A single glutamate interrupts a run of lysines at the end of one strand of the target, a DUF2507 domain-containing protein from Bacillaceae. The binder modelled against it was an antibody Fv, numbered here sequentially along each chain. All structures and effects on binding are estimates from computation, and none was measured.

Target: MVRETNQFGYDLIRNDVLKDVLGKEHDSILYWIGKSLARKYPTSTIEELISFFEEANWGLLSRTKEKKNMQMFELTGPWMVKGDERCYQLEAGFLAQQLESWYNCIAGATYSAKKQVIHITVELDRKDQII

Starting design: VH: QVQLVQSGAEVKKPGSSVKVSCKASGYDFDDDSMHWVRQAPGQGLEWIGYIAPFNGKTEYNQKFKDKATITADESTNTAYMELSSLRSEDTAVYYCARIDDGLDYWGQGTLVTVSS VL: DIQMTQSPSTLSASVGDRVTITCSASSSVTLVHWYQQKPGKAPKLLIYTTYNLQSGVPARFSGSGSGTEFTLTISSLQPDDFATYYCHQTYRAPYTFGQGTKVEVK

The two are predicted to dock like this:
């Protein structure tokens, strides 16, 4: 069974409706909502994380660097073309919270857009993991 | 000046084991995952698995999970891959490679020959 | 498992030719990496994350593609470019390579 994705309808919610409702705090609220969603939908592995992104229509997620205090991800999708207005703070906050849970540490995420790829960097504070 | 230096060629009998080493220098060994890739004579590249040295986490290609064991020693900046129950089809060049936006630095390769 | 299939498997070309190698994934991947290998040598990274030249790689090499179809292009083949080329996906384990494309003289 093939599922059709209505990109216009999803973009209408992500890019227009949420901006109008959330106003000036739109980007920061999306980050915190992403963290809240990660607590509601916890993952334990990179495969579960990748599967969640596919199911949520957030795109194809790859972890490209796994360093001691930092992990990097790349996110692609057919909507990520010139003129893409989507704010990826939702995805960044989600990733930060998942990695906080996986490693029992504080994490923060930022993103940047380059051509057709969204780069998400999650910084981990592992030195404060003492329980 | 990132450099990965592997142990020398090995000739082994079927049923034995071999441990290939990969000594890293020129970067922080804990920062990047170390991958292992094999190439049988006249064949292409085949991914075996990796280790993240900072926490010892490994992942294996299912084809090799009962064949290969990947470890790392942070105190010597050395990754290891042990191949068990060697058979003639395990004859190949085995490479270690660091990943950082791709496998950017490779060891020179270790030829493991399994023959009676 | 995601299968990576390169086309062609072997390519005969002359110095100065434009060479195009394709890599097809059995399902969508985020990106691919490209490697060059000469006989008796370890592979060498050419292109990472589909588009980006590794340091020291000549500008005649370029990469493109998305989804399931990716391309390595050599704009003007040089004698040093006769080698075997591999694509590689790191989206889902096992992180598979293409079967290789041998670029050979004439």
């Amino acid at each position: 069974m093939v599922r059709e994705t209505n990109q216009f309808g999803y973009d209408l919610i992500r890019n227009d409706v949420l901006k109008d409702v959330l106003g000036k705090e739109h980007d920061s609220i999306l980050y915190w909502i992403g963290k809240s969603l990660a607590r509601k939908y916890p993952t334990s592995t990179i495969e579960e994380l990748i599967s969640f992104f596919e199911e949520a229509n957030w795109g194809l997620l790859s972890r490209t660097k796994e360093k001691k205090n930092m992990q990097m991800f790349e996110l692609t999708g057919p909507w990520m073309v010139k003129g893409d207005e989507r704010c990826y703070q939702l995805e960044a906050g989600f990733l930060a919270q998942q990695l906080e849970s996986w490693y029992n540490c504080i994490a923060g995420a930022t993103y940047s857009a380059k051509k057709q790829v969204i780069h998400i960097t999650v910084e981990l504070d592992r030195k404060d993991q003492i329980i | 000046q990132v450099q990965l230096v592997q142990s020398g060629a090995e000739v082994k009998k079927p049923g034995s084991s071999v441990k290939v080493s990969c000594k890293a220098s020129g970067y922080d060994f804990d920062d990047d995952s170390m991958h292992w890739v094999r190439q049988a004579p006249g064949q292409g590249l085949e991914w075996i698995g990796y280790i993240a040295p900072f926490n010892g986490k490994t992942e294996y290609n299912q084809k090799f999970k009962d064949k290969a064991t990947i470890t790392a020693d942070e105190s010597t900046n050395t990754a290891y891959m042990e191949l068990s129950s060697l058979r003639s089809e395990d004859t190949a060049v085995y490479y270690c490679a660091r990943i950082d936006d791709g496998l950017d630095y490779w060891g020179q390769g270790t030829l493991v020959t399994v023959s009676s | 498992d995601i299968q990576m299939t390169q086309s062609p498997s072997t390519l005969s070309a002359s110095v100065g030719d434009r060479v195009t190698i394709t890599c097809s994934a059995s399902s969508s991947v985020t990106l691919v990496h490209w490697y060059q290998q000469k006989p008796g040598k370890a592979p060498k990274l050419l292109i990472y994350t589909t588009y980006n030249l590794q340091s020291g790689v000549p500008a005649r090499f370029s990469g493109s593609g998305s989804g399931t179809e990716f391309t390595l292009t050599i704009s003007s083949l040089q004698p040093d470019d006769f080698a075997t080329y591999y694509c590689h996906q790191t989206y889902r384990a096992p992180y598979t390579f293409g079967q290789g494309t041998k670029v050979e003289v004439k």

## Round 1: VH Asp101 and VL Arg92

VH D101Y/VL R92L replaced a charged residue in each third CDR with a bulky, uncharged one. The starting design had no reliable pose, so neither old residue had known contacts. The variant was predicted to be a poorer binder and was dropped. Its pose was also uncertain, leaving no structural explanation.

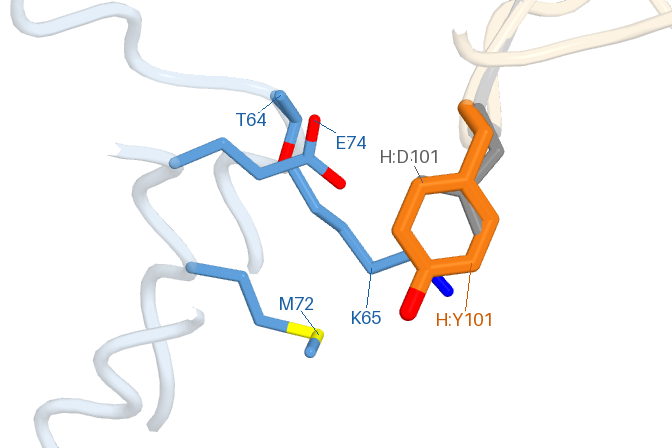
VH D101Y is shown with target Thr64, Lys65, Met72 and Glu74, with the old side chain gray, the new one orange and target residues blue. Dashes in these pictures mark polar contacts in a single prediction; a bond that most other predictions lack is treated as absent in the text.

## Round 2: VL Thr30 and Arg92

VL T30A/R92L removed a hydroxyl from CDR-L1 and a positive charge from CDR-L3, again at positions with no known contacts. Predicted binding was worse than that of the starting design. No dependable pose emerged to suggest why.

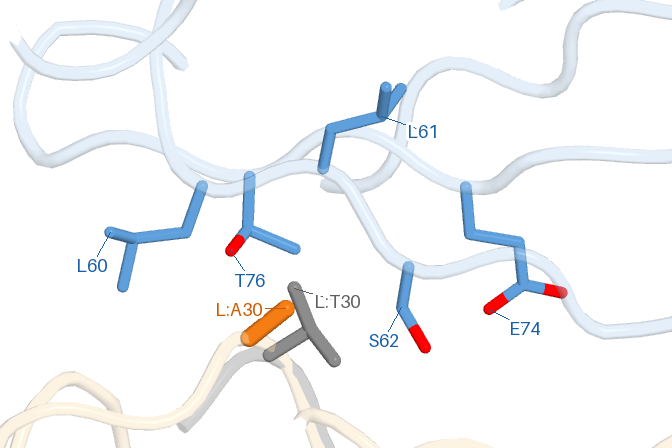
VL T30A is shown with target Leu60, Leu61, Ser62, Glu74 and Thr76.

## Round 3: VH Asp101 and VL Ser28

VH D101Q/VL S28M exchanged an acid for a neutral amide and a small polar residue for a long hydrophobic one. Neither had an established partner. This variant was dropped too, as it was expected to bind less well, and its placement remained unresolved.

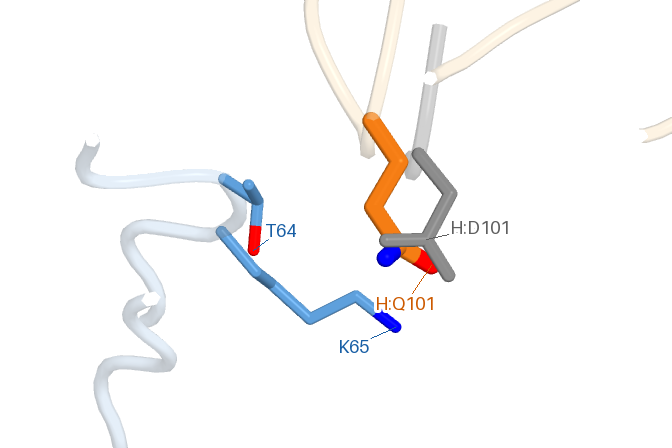
VH D101Q is shown with target Thr64 and Lys65.

## Round 4: VL Leu31

VL L31I moved the branch of a CDR-L1 side chain closer to the backbone. The leucine had no assignable contacts. Modelling placed the variant above the starting design, and it became the best design so far.

The Fv now had a credible pose, in which VL Ile31 brushed target Glu74, Thr76 and Val117 on the strands. Such light contact hardly explains the gain. The more restricted isoleucine may have helped shape the loop.

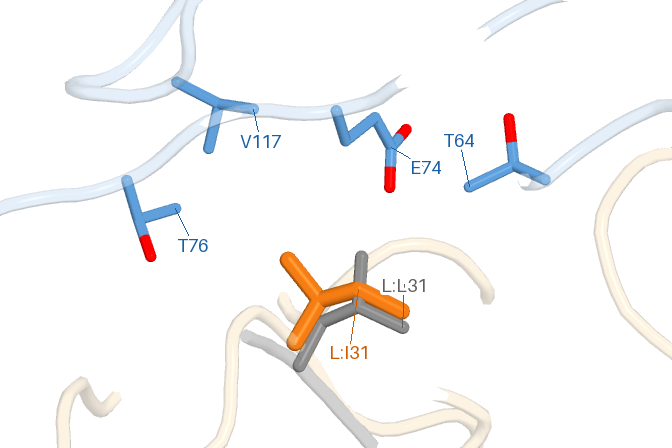
VL L31I is shown with target Thr64, Glu74, Thr76 and Val117.

## Round 5: VH Asp100 and VL Asn52

VH D100P/VL N52R altered CDR-H3 and CDR-L2. VH Asp100 had packed against target Lys65 and formed salt bridges with Lys65 and Lys67, while VL Asn52 had grazed target Lys115. With both mutations in place, predicted binding fell.

The pose became unreliable. Proline cannot pair with lysines and constrains the backbone, and arginine would bring positive charge near Lys115. Either could have been responsible.

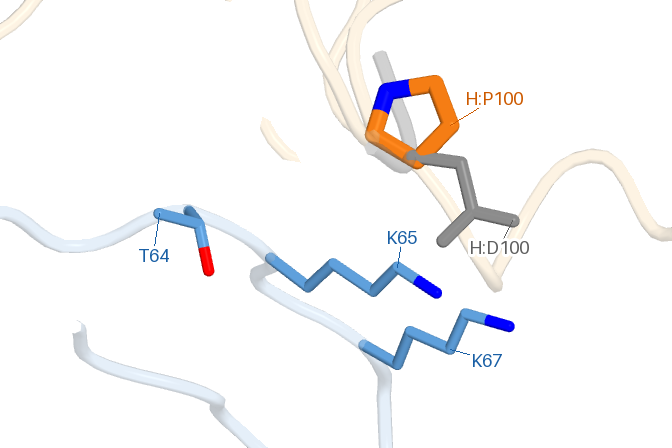
VH D100P is shown with target Thr64, Lys65 and Lys67.

## Round 6: VL Val29

VL V29T swapped a methyl for a hydroxyl in CDR-L1, where the valine had only lightly touched target Leu60 and Thr76. The variant behaved as a severely compromised binder in the predictions, with no settled pose.

Those faint contacts do not account for so large a loss. Valine may instead have supported the loop from within, a job requiring both the right shape and a nonpolar surface.

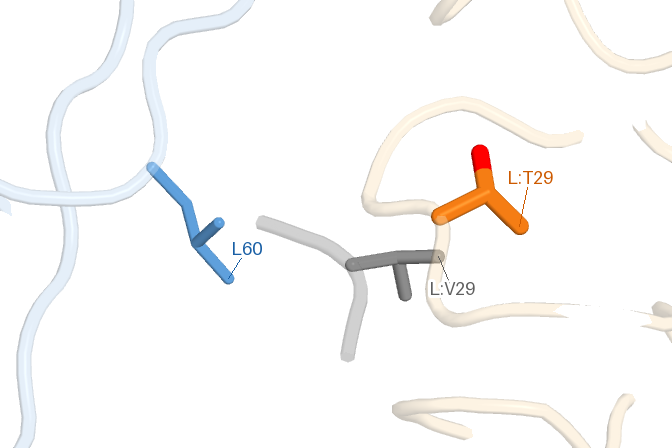
VL V29T is shown with target Leu60.

## Round 7: VH Asp30 and Ser33

VH D30S/S33T changed two CDR-H1 residues that had made only glancing contact, Asp30 with target Lys68 and Ser33 with target Glu66. Predicted binding was far better than that of the best design so far, and both mutations were carried forward.

VH Ser30 had no steady contact, and Thr33 still only skimmed Glu66. Their neighbour VH Asp31, however, gained a salt bridge with target Lys67 and a hydrogen bond to the backbone of Lys68. The pair probably helped by repositioning the loop, though their separate shares are unknown.

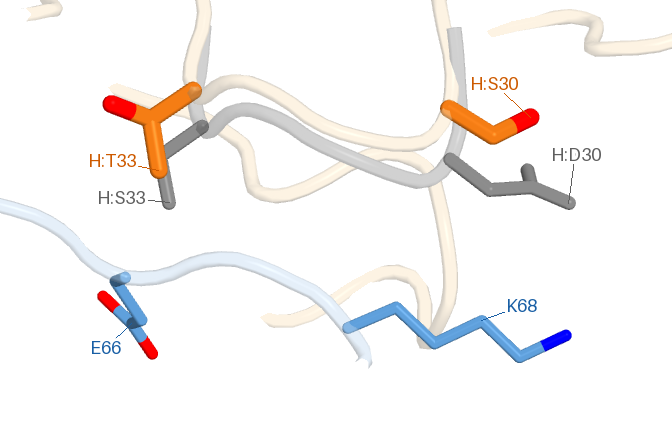
VH D30S/S33T is shown with target Glu66 and Lys68.

## Round 8: VL Tyr91

VL Y91W enlarged an aromatic residue in CDR-L3. The tyrosine had packed against target Ile50, Leu60 and Leu61 and hydrogen-bonded to Glu54, spanning helix and strand. The variant was dropped, with much weaker computed binding.

Tryptophan packed on Ile50 and Ser62 and bonded to the Leu61 backbone, but gave up the Glu54 bond and the leucine packing. VL Thr30 also lost its packing on target Leu61 and Ser62. The larger ring apparently disturbed the local fit, and new contacts elsewhere did not compensate.

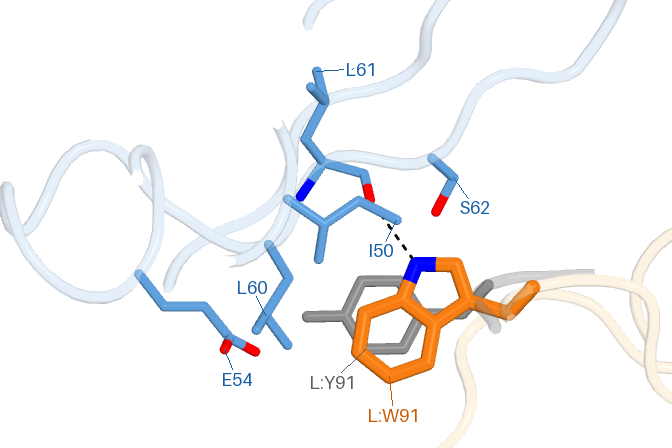
VL Y91W is shown with target Ile50, Glu54, Leu60, Leu61 and Ser62.

## Round 9: VH Asp32 and Phe54

VH D32G/F54W removed a CDR-H1 side chain and enlarged a CDR-H2 ring. Asp32 had formed a salt bridge with target Lys67, and Phe54 had rested on Lys67 and Lys68. The computation put this variant above the best design so far, which it replaced.

VH Gly32 only brushed target Glu66 and Lys67, Trp54 lay on the same two lysines as before, and VH Tyr50 gained packing on Glu66. VH Asp31 and Asp100 also lost their bridges to Lys67, so predicted binding improved despite fewer charge pairs. A broader ring over the lysines' hydrocarbon stems may have helped, as may the room left by glycine.

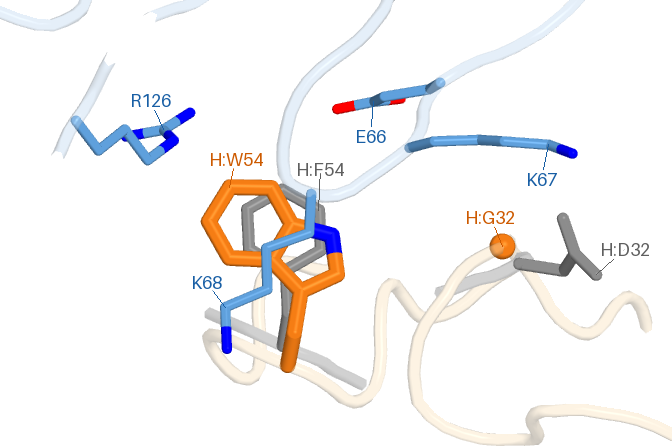
VH D32G/F54W is shown with target Glu66, Lys67, Lys68 and Arg126.

## Round 10: VH Asp101 and VL Arg92

VH D101Y/VL R92L returned on the updated design. VH Asp101 had bridged to target Lys65 while sitting near the like-charged Glu74, and VL Arg92 had packed on target Ile50 and bridged to Glu54. With these mutations, expected binding declined, and they were discarded.

VH Tyr101 packed on target Met72 and VL Leu92 kept the Ile50 contact, but both salt bridges disappeared. So did the hydrogen bond from VL Asn52 to target Lys115. Hydrophobic contact seemed a poor substitute for these polar pairings, although neither mutation was tested alone.

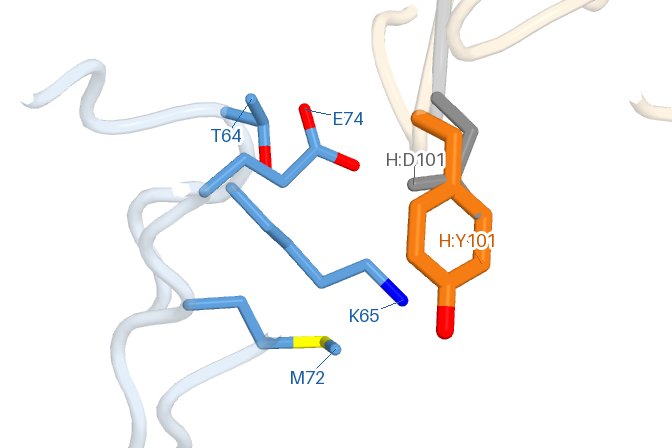
VH D101Y is shown with target Thr64, Lys65, Met72 and Glu74.

## Round 11: VH Gly32 and VL Thr30

VH G32Y/VL T30A added bulk to one first CDR and trimmed the other. VH Gly32 had grazed target Glu66 and Lys67, while VL Thr30 had packed on target Leu60, Leu61 and Ser62 and hydrogen-bonded to Ser62. The variant was modelled as a much poorer binder.

VH Tyr32 packed on Lys67, which VH Asp31 no longer did. VL Ala30 retained only Leu60, and VL Thr49 and Tyr51 lost contacts with target Glu74 and Lys115, respectively. Crowding at one position, lost grip at the other, or both could explain the result.

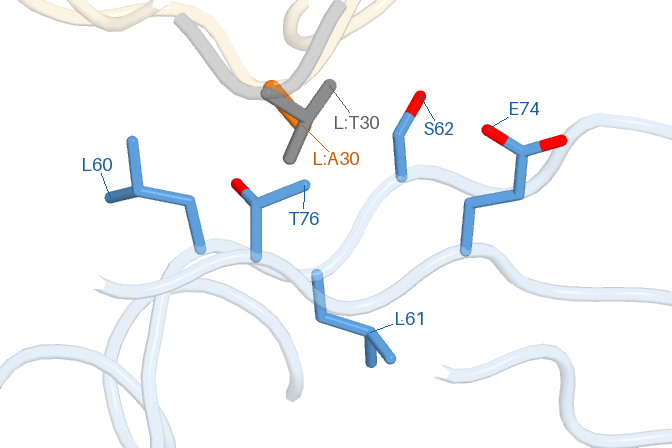
VL T30A is shown with target Leu60, Leu61, Ser62, Glu74 and Thr76.

## Round 12: VH Asp31 and VL Val29

VH D31Y/VL V29L enlarged both residues. VH Asp31 had packed on target Lys67 and bonded to the Lys68 backbone, whereas VL Val29 had lightly touched target Leu60 and Thr76. Predicted binding was far worse than that of the best design so far, and the pose became uncertain.

Tyrosine probably could not reproduce the short aspartate's backbone bond. Leucine may also have misfitted a position where even threonine had failed, but the two effects cannot be separated.

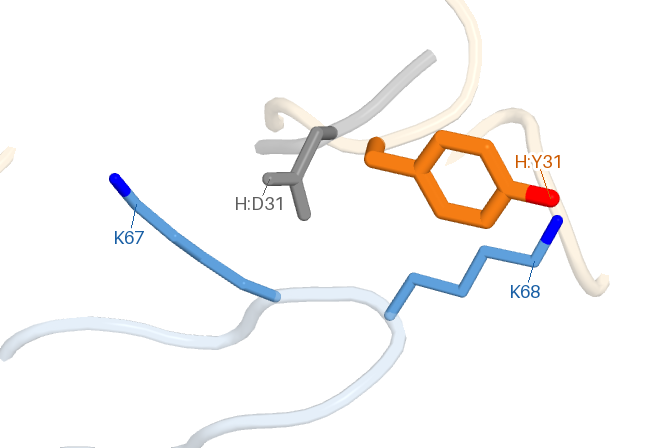
VH D31Y is shown with target Lys67 and Lys68, with the variant laid onto the earlier design's pose.

## Round 13: VL Tyr91

VL Y91W was tried again, now alongside VH Gly32 and Trp54. The tyrosine had kept its packing on target Ile50, Leu60 and Leu61 and its bond to Glu54. The variant was predicted to bind less well and was set aside.

Tryptophan again shifted toward Ser62 and the Leu61 backbone, VL Thr30 lost the same packing as before, and VL Thr49 lost its bond to target Glu74. The repeat suggests that this spot suits tyrosine's size and hydroxyl.

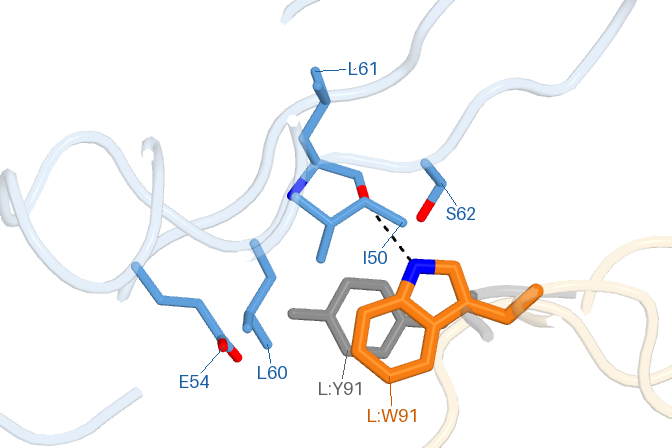
VL Y91W is shown with target Ile50, Glu54, Leu60, Leu61 and Ser62.

## Round 14: VH Asp101 and VL Ile31

VH D101A/VL I31F removed the acid that had paired with target Lys65 near Glu74, and enlarged the residue that had brushed target Glu74, Thr76 and Val117. Modelling placed the variant below the best design so far.

VH Ala101 made a backbone-to-backbone bond with target Thr64, and VL Phe31 packed on Ser62, Thr64 and Glu74. Residue 101's salt bridge was gone, however, along with the hydrogen bonds of VH Asp31 and VL Thr49. The added packing presumably did not repay those losses.

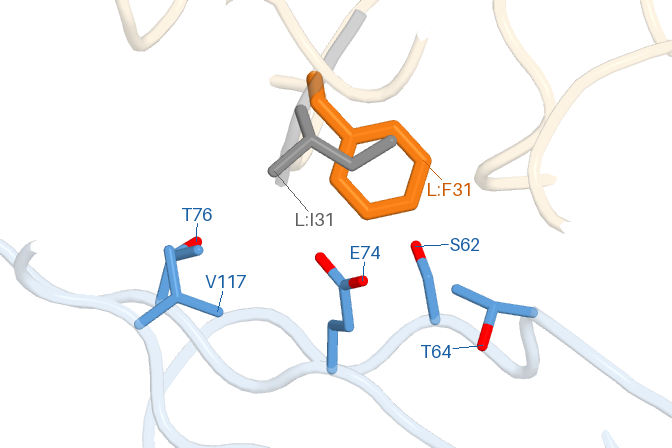
VL I31F is shown with target Ser62, Thr64, Glu74, Thr76 and Val117.

## Round 15: VH Thr33

VH T33V replaced a hydroxyl with a methyl on a residue that had just reached target Glu66. With valine in place, predicted binding fell, and threonine was retained.

VH Val33 packed on Glu66, while VH Tyr50 lost its packing there. VH Asp31 traded its Lys68 backbone bond for a Lys67 salt bridge, and VH Asp100 lost its bridge to target Lys65. A nonpolar group beside the glutamate seems to have shifted the surrounding network unfavorably.

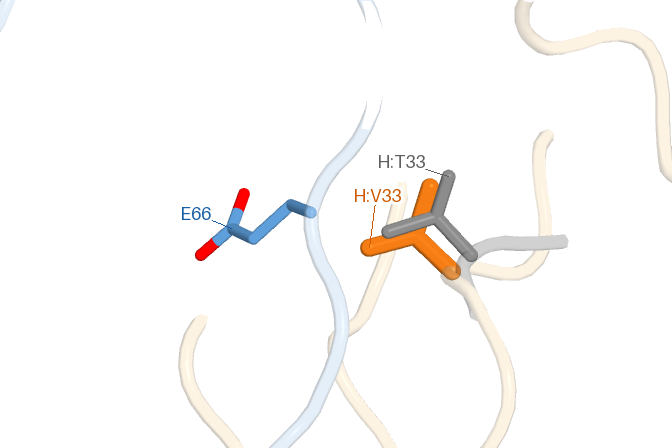
VH T33V is shown with target Glu66.

## What the target wants

The best design overall carried VH D30S/D32G/S33T/F54W and VL L31I. It had a confidently modelled interface and far better predicted binding than the start.

Final design: VH: QVQLVQSGAEVKKPGSSVKVSCKASGYDFSDGTMHWVRQAPGQGLEWIGYIAPWNGKTEYNQKFKDKATITADESTNTAYMELSSLRSEDTAVYYCARIDDGLDYWGQGTLVTVSS VL: DIQMTQSPSTLSASVGDRVTITCSASSSVTIVHWYQQKPGKAPKLLIYTTYNLQSGVPARFSGSGSGTEFTLTISSLQPDDFATYYCHQTYRAPYTFGQGTKVEVK

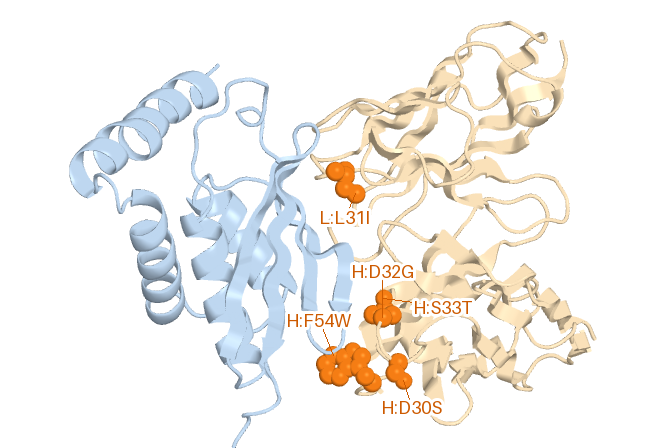
The whole final complex is shown with the target pale blue, the binder pale orange and side chains that differ from the start as orange spheres.

Along the target's charged stretch, the predictions favor acids at VH 100 and 101 for Lys65, aspartate at VH 31 for the Lys68 backbone, and a broad aromatic at VH 54 over Lys67 and Lys68. Target Glu66 was held by VH Tyr50 and Lys57, which were never varied. Nearby, the favored loop had serine at VH 30, glycine at 32 and threonine at 33.

Where helix meets strand, they favor VL Tyr91 and Arg92, each combining packing on target Ile50 with a polar bond to Glu54. VL Thr30 suited target Leu60 through Ser62, and compact, beta-branched hydrophobics suited VL 29 and 31. VL Thr49, Tyr51 and Asn52 supplied hydrogen bonds to target Glu74, Gln116 and Lys115, respectively.

The predictions argue against tryptophan at VL 91, threonine at VL 29 and valine at VH 33. Less directly, since those mutations came in pairs, they also discourage bulk at VH 31 or 32 and removing the charges that face target Lys65 and Glu54.